# Reshaping a nanobody's interface with trimethylamine corrinoid protein

Our target is the trimethylamine corrinoid protein from Methanomethylovorans.

Target sequence: MIIMQVETEATNLIAKAKKAIIEHDNSTAKQVSYEALDAGISPLEVIELGFIEGMKVLGDLFEHGDIDLQEIFEASLTMNIGIDVLRPHIMSSPENACAFEDLVLGI

Starting nanobody, numbered sequentially along the chain: QLQLVESGGGLVQAGGSMRLSCAASGFIPIFLIGWHRQAPGKQRELVAKIILFFTFYDDSVKGRFTISRDNTKNTVYLQMNSLKVEDTAVYYCAAVTNPETNEFDYWGQGTQVTVSS

Predicted structure:
Amino acid sequence: MIIMQVETEATNLIAKAKKAIIEHDNSTAKQVSYEALDAGISPLEVIELGFIEGMKVLGDLFEHGDIDLQEIFEASLTMNIGIDVLRPHIMSSPENACAFEDLVLGI
Amino acid sequence: QLQLVESGGGLVQAGGSMRLSCAASGFIPIFLIGWHRQAPGKQRELVAKIILFFTFYDDSVKGRFTISRDNTKNTVYLQMNSLKVEDTAVYYCAAVTNPETNEFDYWGQGTQVTVSS
């Protein structure tokens, strides 16, 4: 039951993180990052499956002409707000710090 | 003031490879850099562009060309592989510095790429 609740909470928070990027919602990006830490949800999962997936949606919309360049850069600022909350908890684990460096270098 | 300087063009045989460089200098932020090309008698066309970590390609070059960025050198590259005679053109680096307009407002002088059969 506890594992099942954590998995459901993780799915909901990841979806909320993705939506926050798509909607340029700085407050929600920050809030969902704190909530994920409090719930013991992987910071790297929030970034990779939430924030990055939101950015990919916006990139596709930009290619199709549905949004402009300003919207991409506003979303990147929103993502950085969430990442700044998560970064200290990534760096406190050698395994996560290594994976985070690989992900950040790809950005 | 922003200046874009292309380099790396020249003559190459069909099937060959070439890397173009676009060095940017100046104090104006760049939001998007693109490579365009213009063949004789043709209109200039966008070949590839890069914004943040997103890359976009014209269908005619997908899988053959790769755009990349080295932020430490303020330089954007176009790696061109499996070159074809129809890739022969003057290649221009261009930048968007006003994200509200999404228009290329700074252009390099171009570098010639000639692909021989």

Every structure and outcome here comes from computational prediction rather than measurement.

## 1. Binder positions 53 and 96

We begin with phenylalanine 53 to leucine and valine 96 to isoleucine. This variant is a poorer predicted binder. Originally, Phe53 in CDR2 rests against the target's Ile52, Met55 and Ile107, while Val96 in CDR3 meets its Leu69. Leucine may fill that greasy patch less fully, but the variant cannot be placed reliably.

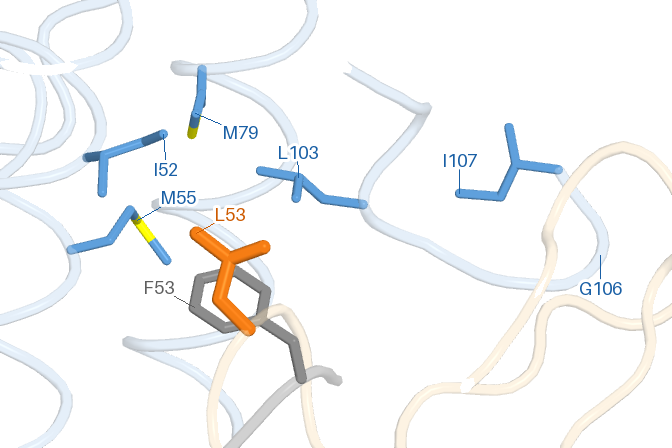
Phenylalanine 53 (gray) to leucine (orange), with target residues in blue, including Ile52, Met55 and Ile107. Only one of the repeated predictions is pictured each time, with dashes for its possible hydrogen bonds; the text follows the consensus of the predictions, so the two can differ.

## 2. Binder positions 32 and 96

Next come leucine 32 to tyrosine and valine 96 to leucine. Predicted affinity decreases. Both original residues touch target Leu69, and Leu32, in CDR1, also reaches target Phe62. Larger side chains could crowd this spot, though their placement is uncertain.

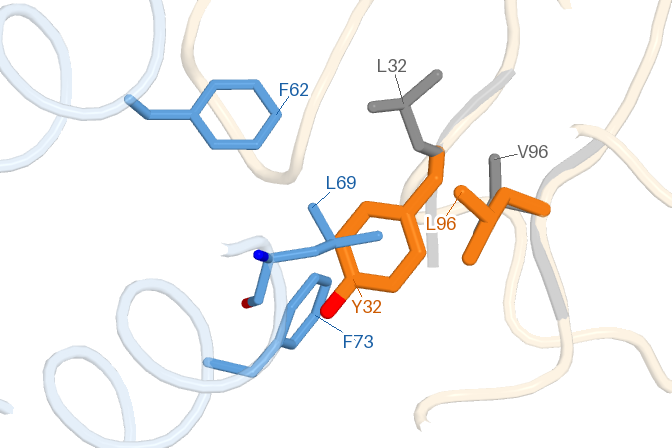
Leucine 32 to tyrosine and valine 96 to leucine, overlaid on the earlier pose beside target Phe62, Leu69 and Phe73.

## 3. Binder positions 53 and 99

Now pair phenylalanine 53 to leucine with proline 99 to leucine. Together they are predicted to diminish binding. Pro99 lies against target Leu69 and Gln70, and its ring may steady CDR3. With no dependable new structure, either swap could be responsible.

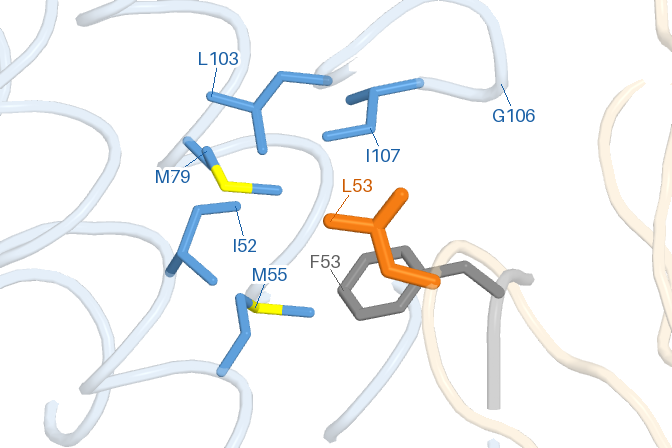
Phenylalanine 53 to leucine, near target Ile52, Met55 and Ile107.

## 4. Binder positions 54 and 102

What about phenylalanine 54 to tryptophan with asparagine 102 to tyrosine? We get a poorer predicted binder. Phe54 sits among target Met55, Lys56, Gly59 and Ile72, and Asn102 touches target Phe62. Perhaps this helical surface lacks room for more bulk, but the new contacts are unresolved.

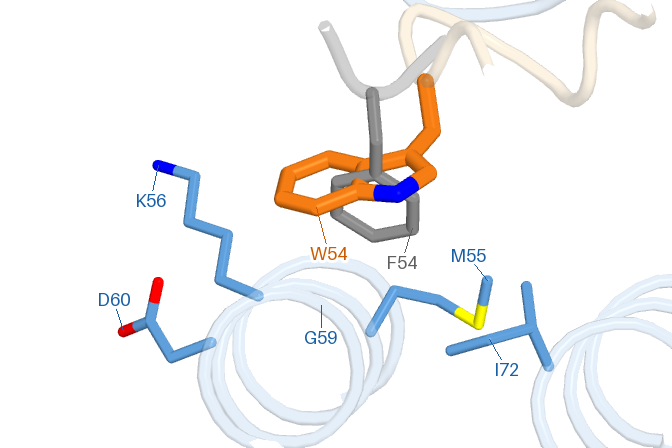
Phenylalanine 54 to tryptophan, beside target Met55, Lys56, Gly59 and Ile72.

## 5. Binder positions 53 and 100

Take phenylalanine 53 to methionine and glutamate 100 to valine. Predicted affinity is essentially unchanged. Methionine, flexible and nonpolar, keeps the contacts with target Ile52, Met55 and Ile107. Glu100 grazes target Asp68 and Gln70, valine only the latter.

Elsewhere, binder Arg69 gains a hydrogen bond to the backbone of target Ile107, and binder Asn102 reaches target Leu69, without net benefit. The starting nanobody remains our working design.

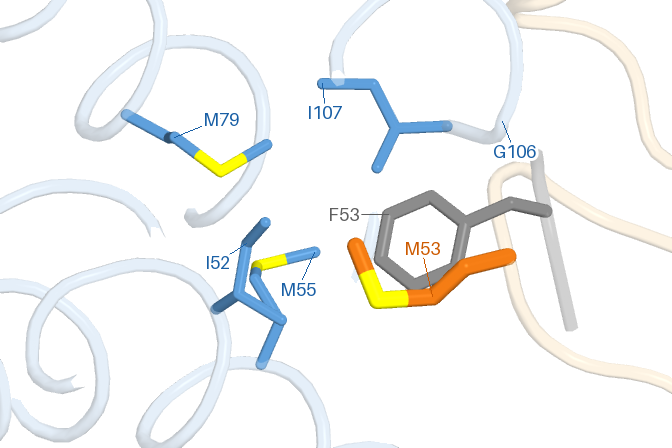
Phenylalanine 53 to methionine, near target Ile52, Met55 and Ile107.

## 6. Binder positions 51 and 102

With isoleucine 51 to valine and asparagine 102 to tyrosine, predicted affinity decreases. Ile51, in CDR2, nestles against target Phe62, Leu69 and Phe73, sharing Phe62 with binder Asn102. No reliable pose emerges. Tyr102 has now appeared in two setbacks, although never alone.

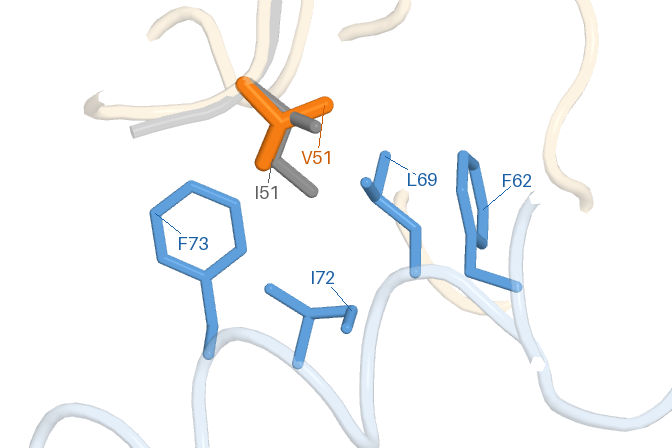
Isoleucine 51 to valine, overlaid on the earlier pose beside target Phe62, Leu69 and Phe73.

## 7. Binder positions 51 and 56

Here we have isoleucine 51 to phenylalanine and phenylalanine 56 to arginine. The result is a poorer predicted binder. Phe56, in CDR2, leans on target Phe62 and Glu63. Arginine could in principle pair with that glutamate, but it gives up an aromatic face, and Phe51 adds bulk. The uncertain structure leaves both explanations open.

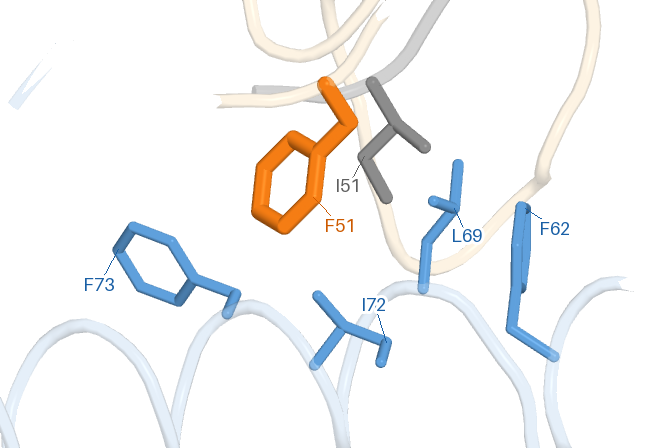
Isoleucine 51 to phenylalanine, near target Phe62, Leu69 and Phe73.

## 8. Binder positions 56 and 99

Combining phenylalanine 56 to arginine with proline 99 to leucine is predicted to diminish binding. One ring is removed beside target Phe62 and Glu63, another beside target Leu69 and Gln70. Lost packing is plausible, though we cannot say where the replacements settle.

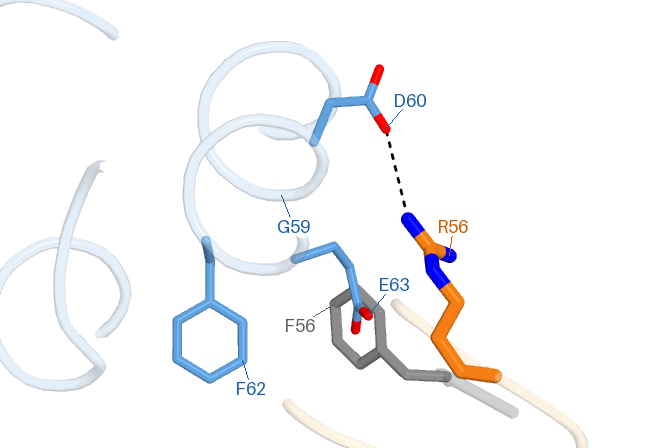
Phenylalanine 56 to arginine, beside target Gly59, Phe62 and Glu63.

## 9. Binder positions 53 and 96

Consider phenylalanine 53 to valine with valine 96 to aspartate. Predicted affinity decreases. Valine may be too short to span target Ile52, Met55 and Ile107, and aspartate would put a charge against the target's nonpolar Leu69. No trustworthy pose is available to check either idea.

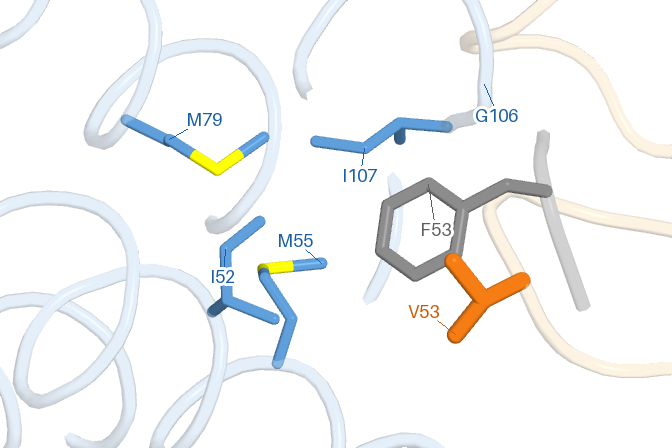
Phenylalanine 53 to valine, near target Ile52, Met55 and Ile107.

## 10. Binder positions 51 and 100

Now isoleucine 51 to valine comes with glutamate 100 to asparagine. This is a better predicted binder, and it becomes the working design. Val51 keeps target Leu69 and Phe73 while letting go of Phe62. Asn100 brushes target Gln70 but no longer Asp68.

Removing a negative charge near that aspartate might help, but the contacts don't clearly explain the gain. Since valine is tolerated here, suspicion in variant 6 shifts toward Tyr102.

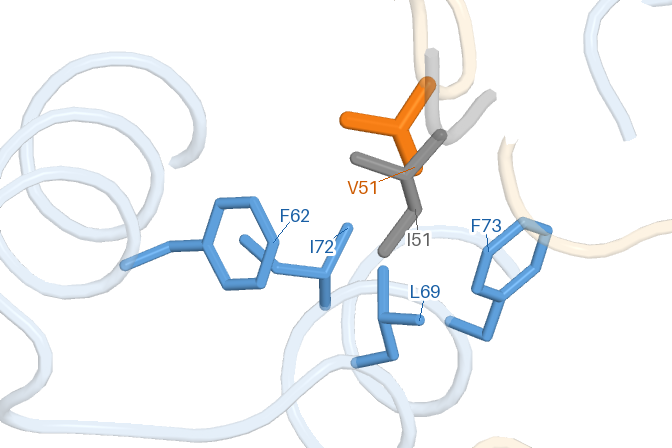
Isoleucine 51 to valine, near target Phe62, Leu69, Ile72 and Phe73.

## 11. Binder positions 51 and 52

From there, we take valine 51 to isoleucine and leucine 52 to valine. Predicted affinity decreases sharply. Val51 touches target Leu69 and Phe73, and binder Leu52 reaches target Ile72, Phe73 and Ser76. The new arrangement is unclear, but the start accommodates Ile51, so the shorter Val52 seems the likelier problem.

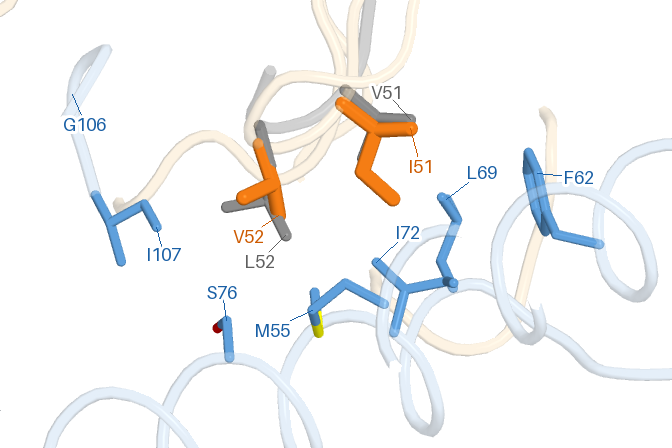
Valine 51 to isoleucine and leucine 52 to valine, near target Leu69, Ile72 and Ser76.

## 12. Binder positions 32 and 51

Leucine 32 to tryptophan, together with valine 51 to lysine, gives a far poorer predicted binder. Between them, the original residues cover target Phe62, Leu69 and Phe73. A bulky ring and a buried charge could each disrupt that oily cluster, and the variant finds no convincing fit.

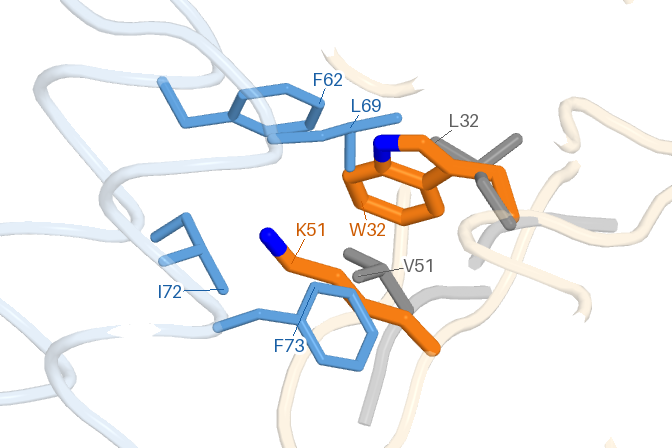
Leucine 32 to tryptophan and valine 51 to lysine, overlaid on the earlier pose beside target Phe62, Leu69 and Phe73.

## 13. Binder positions 56 and 99

Next are phenylalanine 56 to arginine and proline 99 to threonine. They are predicted to diminish binding greatly. Polar side chains replace the rings that meet target Phe62 and Leu69, probably costing hydrophobic contact, although the resulting geometry is unreliable.

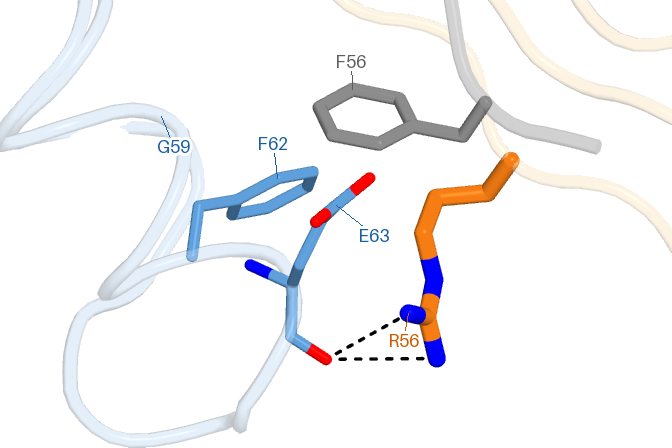
Phenylalanine 56 to arginine, near target Gly59, Phe62 and Glu63.

## 14. Binder positions 54 and 100

What about phenylalanine 54 to leucine with asparagine 100 to aspartate? Predicted affinity increases greatly, and both swaps join the working design. Where Phe54 touches target Met55, Lys56 and Gly59, leucine touches Lys56 and Ile72. Asp100, like asparagine, only skims target Gln70.

Meanwhile, binder Lys49 gains a salt bridge with target Glu63, and binder Leu52 loses target Ile72. The smaller Leu54 may let CDR2 settle differently, but neither swap is isolated. Notice that position 100 is negative again, which undercuts charge removal as an explanation for variant 10.

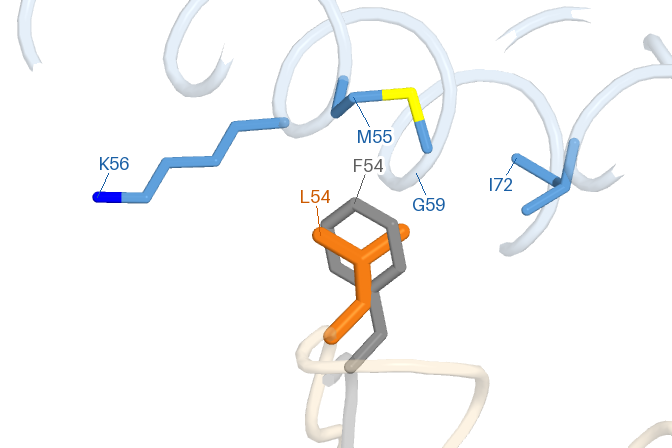
Phenylalanine 54 to leucine, beside target Met55, Lys56, Gly59 and Ile72.

## 15. Binder positions 56 and 100

With phenylalanine 56 to lysine and aspartate 100 to glutamine, we get a much poorer predicted binder. Phe56 covers target Gly59, Phe62 and Glu63, whereas Asp100 hardly reaches target Gln70. That points toward the lost ring, tentatively, since the new complex is poorly defined.

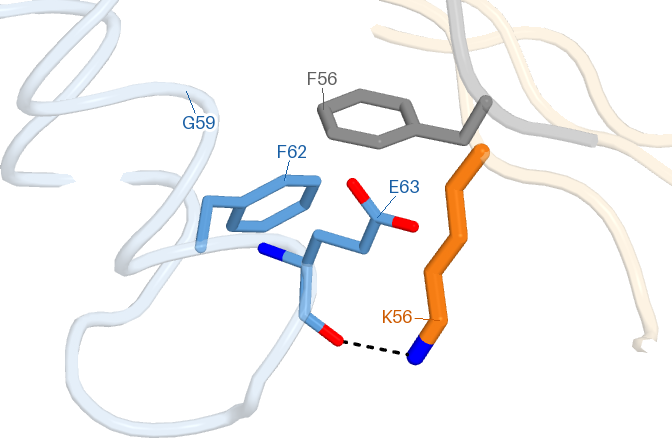
Phenylalanine 56 to lysine, near target Gly59, Phe62 and Glu63.

## 16. Binder positions 56 and 100

Now take phenylalanine 56 to tryptophan and aspartate 100 to leucine. Predicted affinity decreases steeply. Trp56 keeps target Phe62 and Glu63 but loses Gly59. Binder Leu100 and Pro99 pick up target Phe73, and binder Leu54 picks up target Gly59.

However, binder Lys49 trades its salt bridge for contact with target Phe62, while binder Leu32 and Val51 lose target Phe62 and Phe73, respectively. The added packing apparently cannot repay those losses.

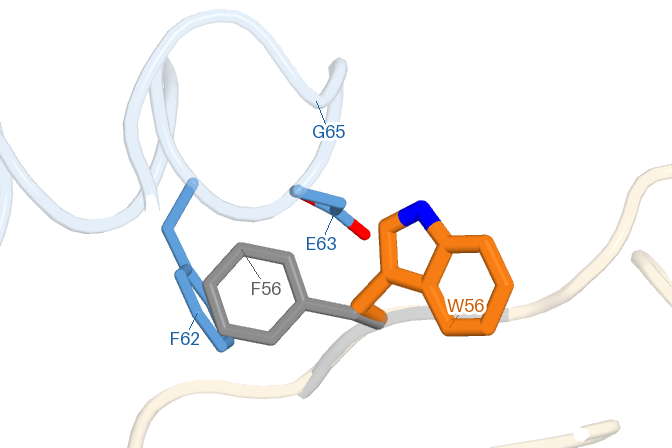
Phenylalanine 56 to tryptophan, with the old binder overlaid on the new pose beside target Phe62, Glu63 and Gly65.

## What this target wants

Variant 14 is our best, a far better predicted binder than the start. It carries isoleucine 51 to valine, phenylalanine 54 to leucine and glutamate 100 to aspartate.

Its sequence: QLQLVESGGGLVQAGGSMRLSCAASGFIPIFLIGWHRQAPGKQRELVAKIVLFLTFYDDSVKGRFTISRDNTKNTVYLQMNSLKVEDTAVYYCAAVTNPDTNEFDYWGQGTQVTVSS

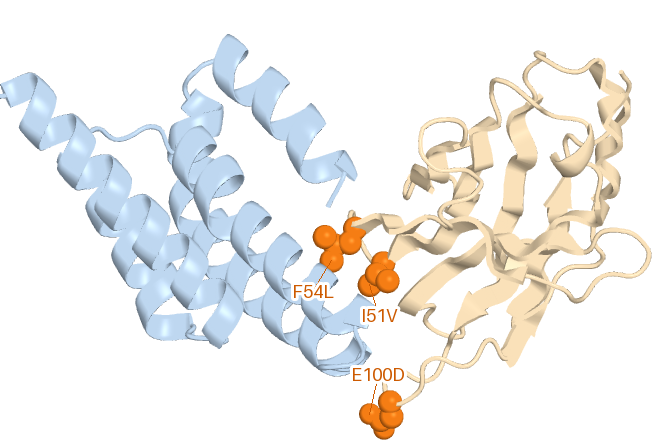
The whole final complex, with the target pale blue, the binder pale orange and side chains that differ from the start as orange spheres.

The predictions favor modestly sized nonpolar side chains against the target's Phe62, Leu69, Ile72 and Phe73 patch. Binder Leu32, Val51, Leu52, Val96 and Pro99 supply them, joined by Phe31. They also favor phenylalanine or methionine at binder position 53, facing target Ile52, Met55 and Ile107, and leucine at 54, facing target Lys56 and Ile72. Beside target Glu63, they favor binder Phe56 for packing and Lys49 for a salt bridge. Binder position 100 is peripheral and accepts aspartate.

They disfavor charge at binder positions 51, 56 and 96, extra bulk at 32, 51, 54, 56, 96 and 102, valine at 52, leucine or valine at 53, and replacing Pro99. Because the swaps always come in pairs, each preference at a single position remains an inference.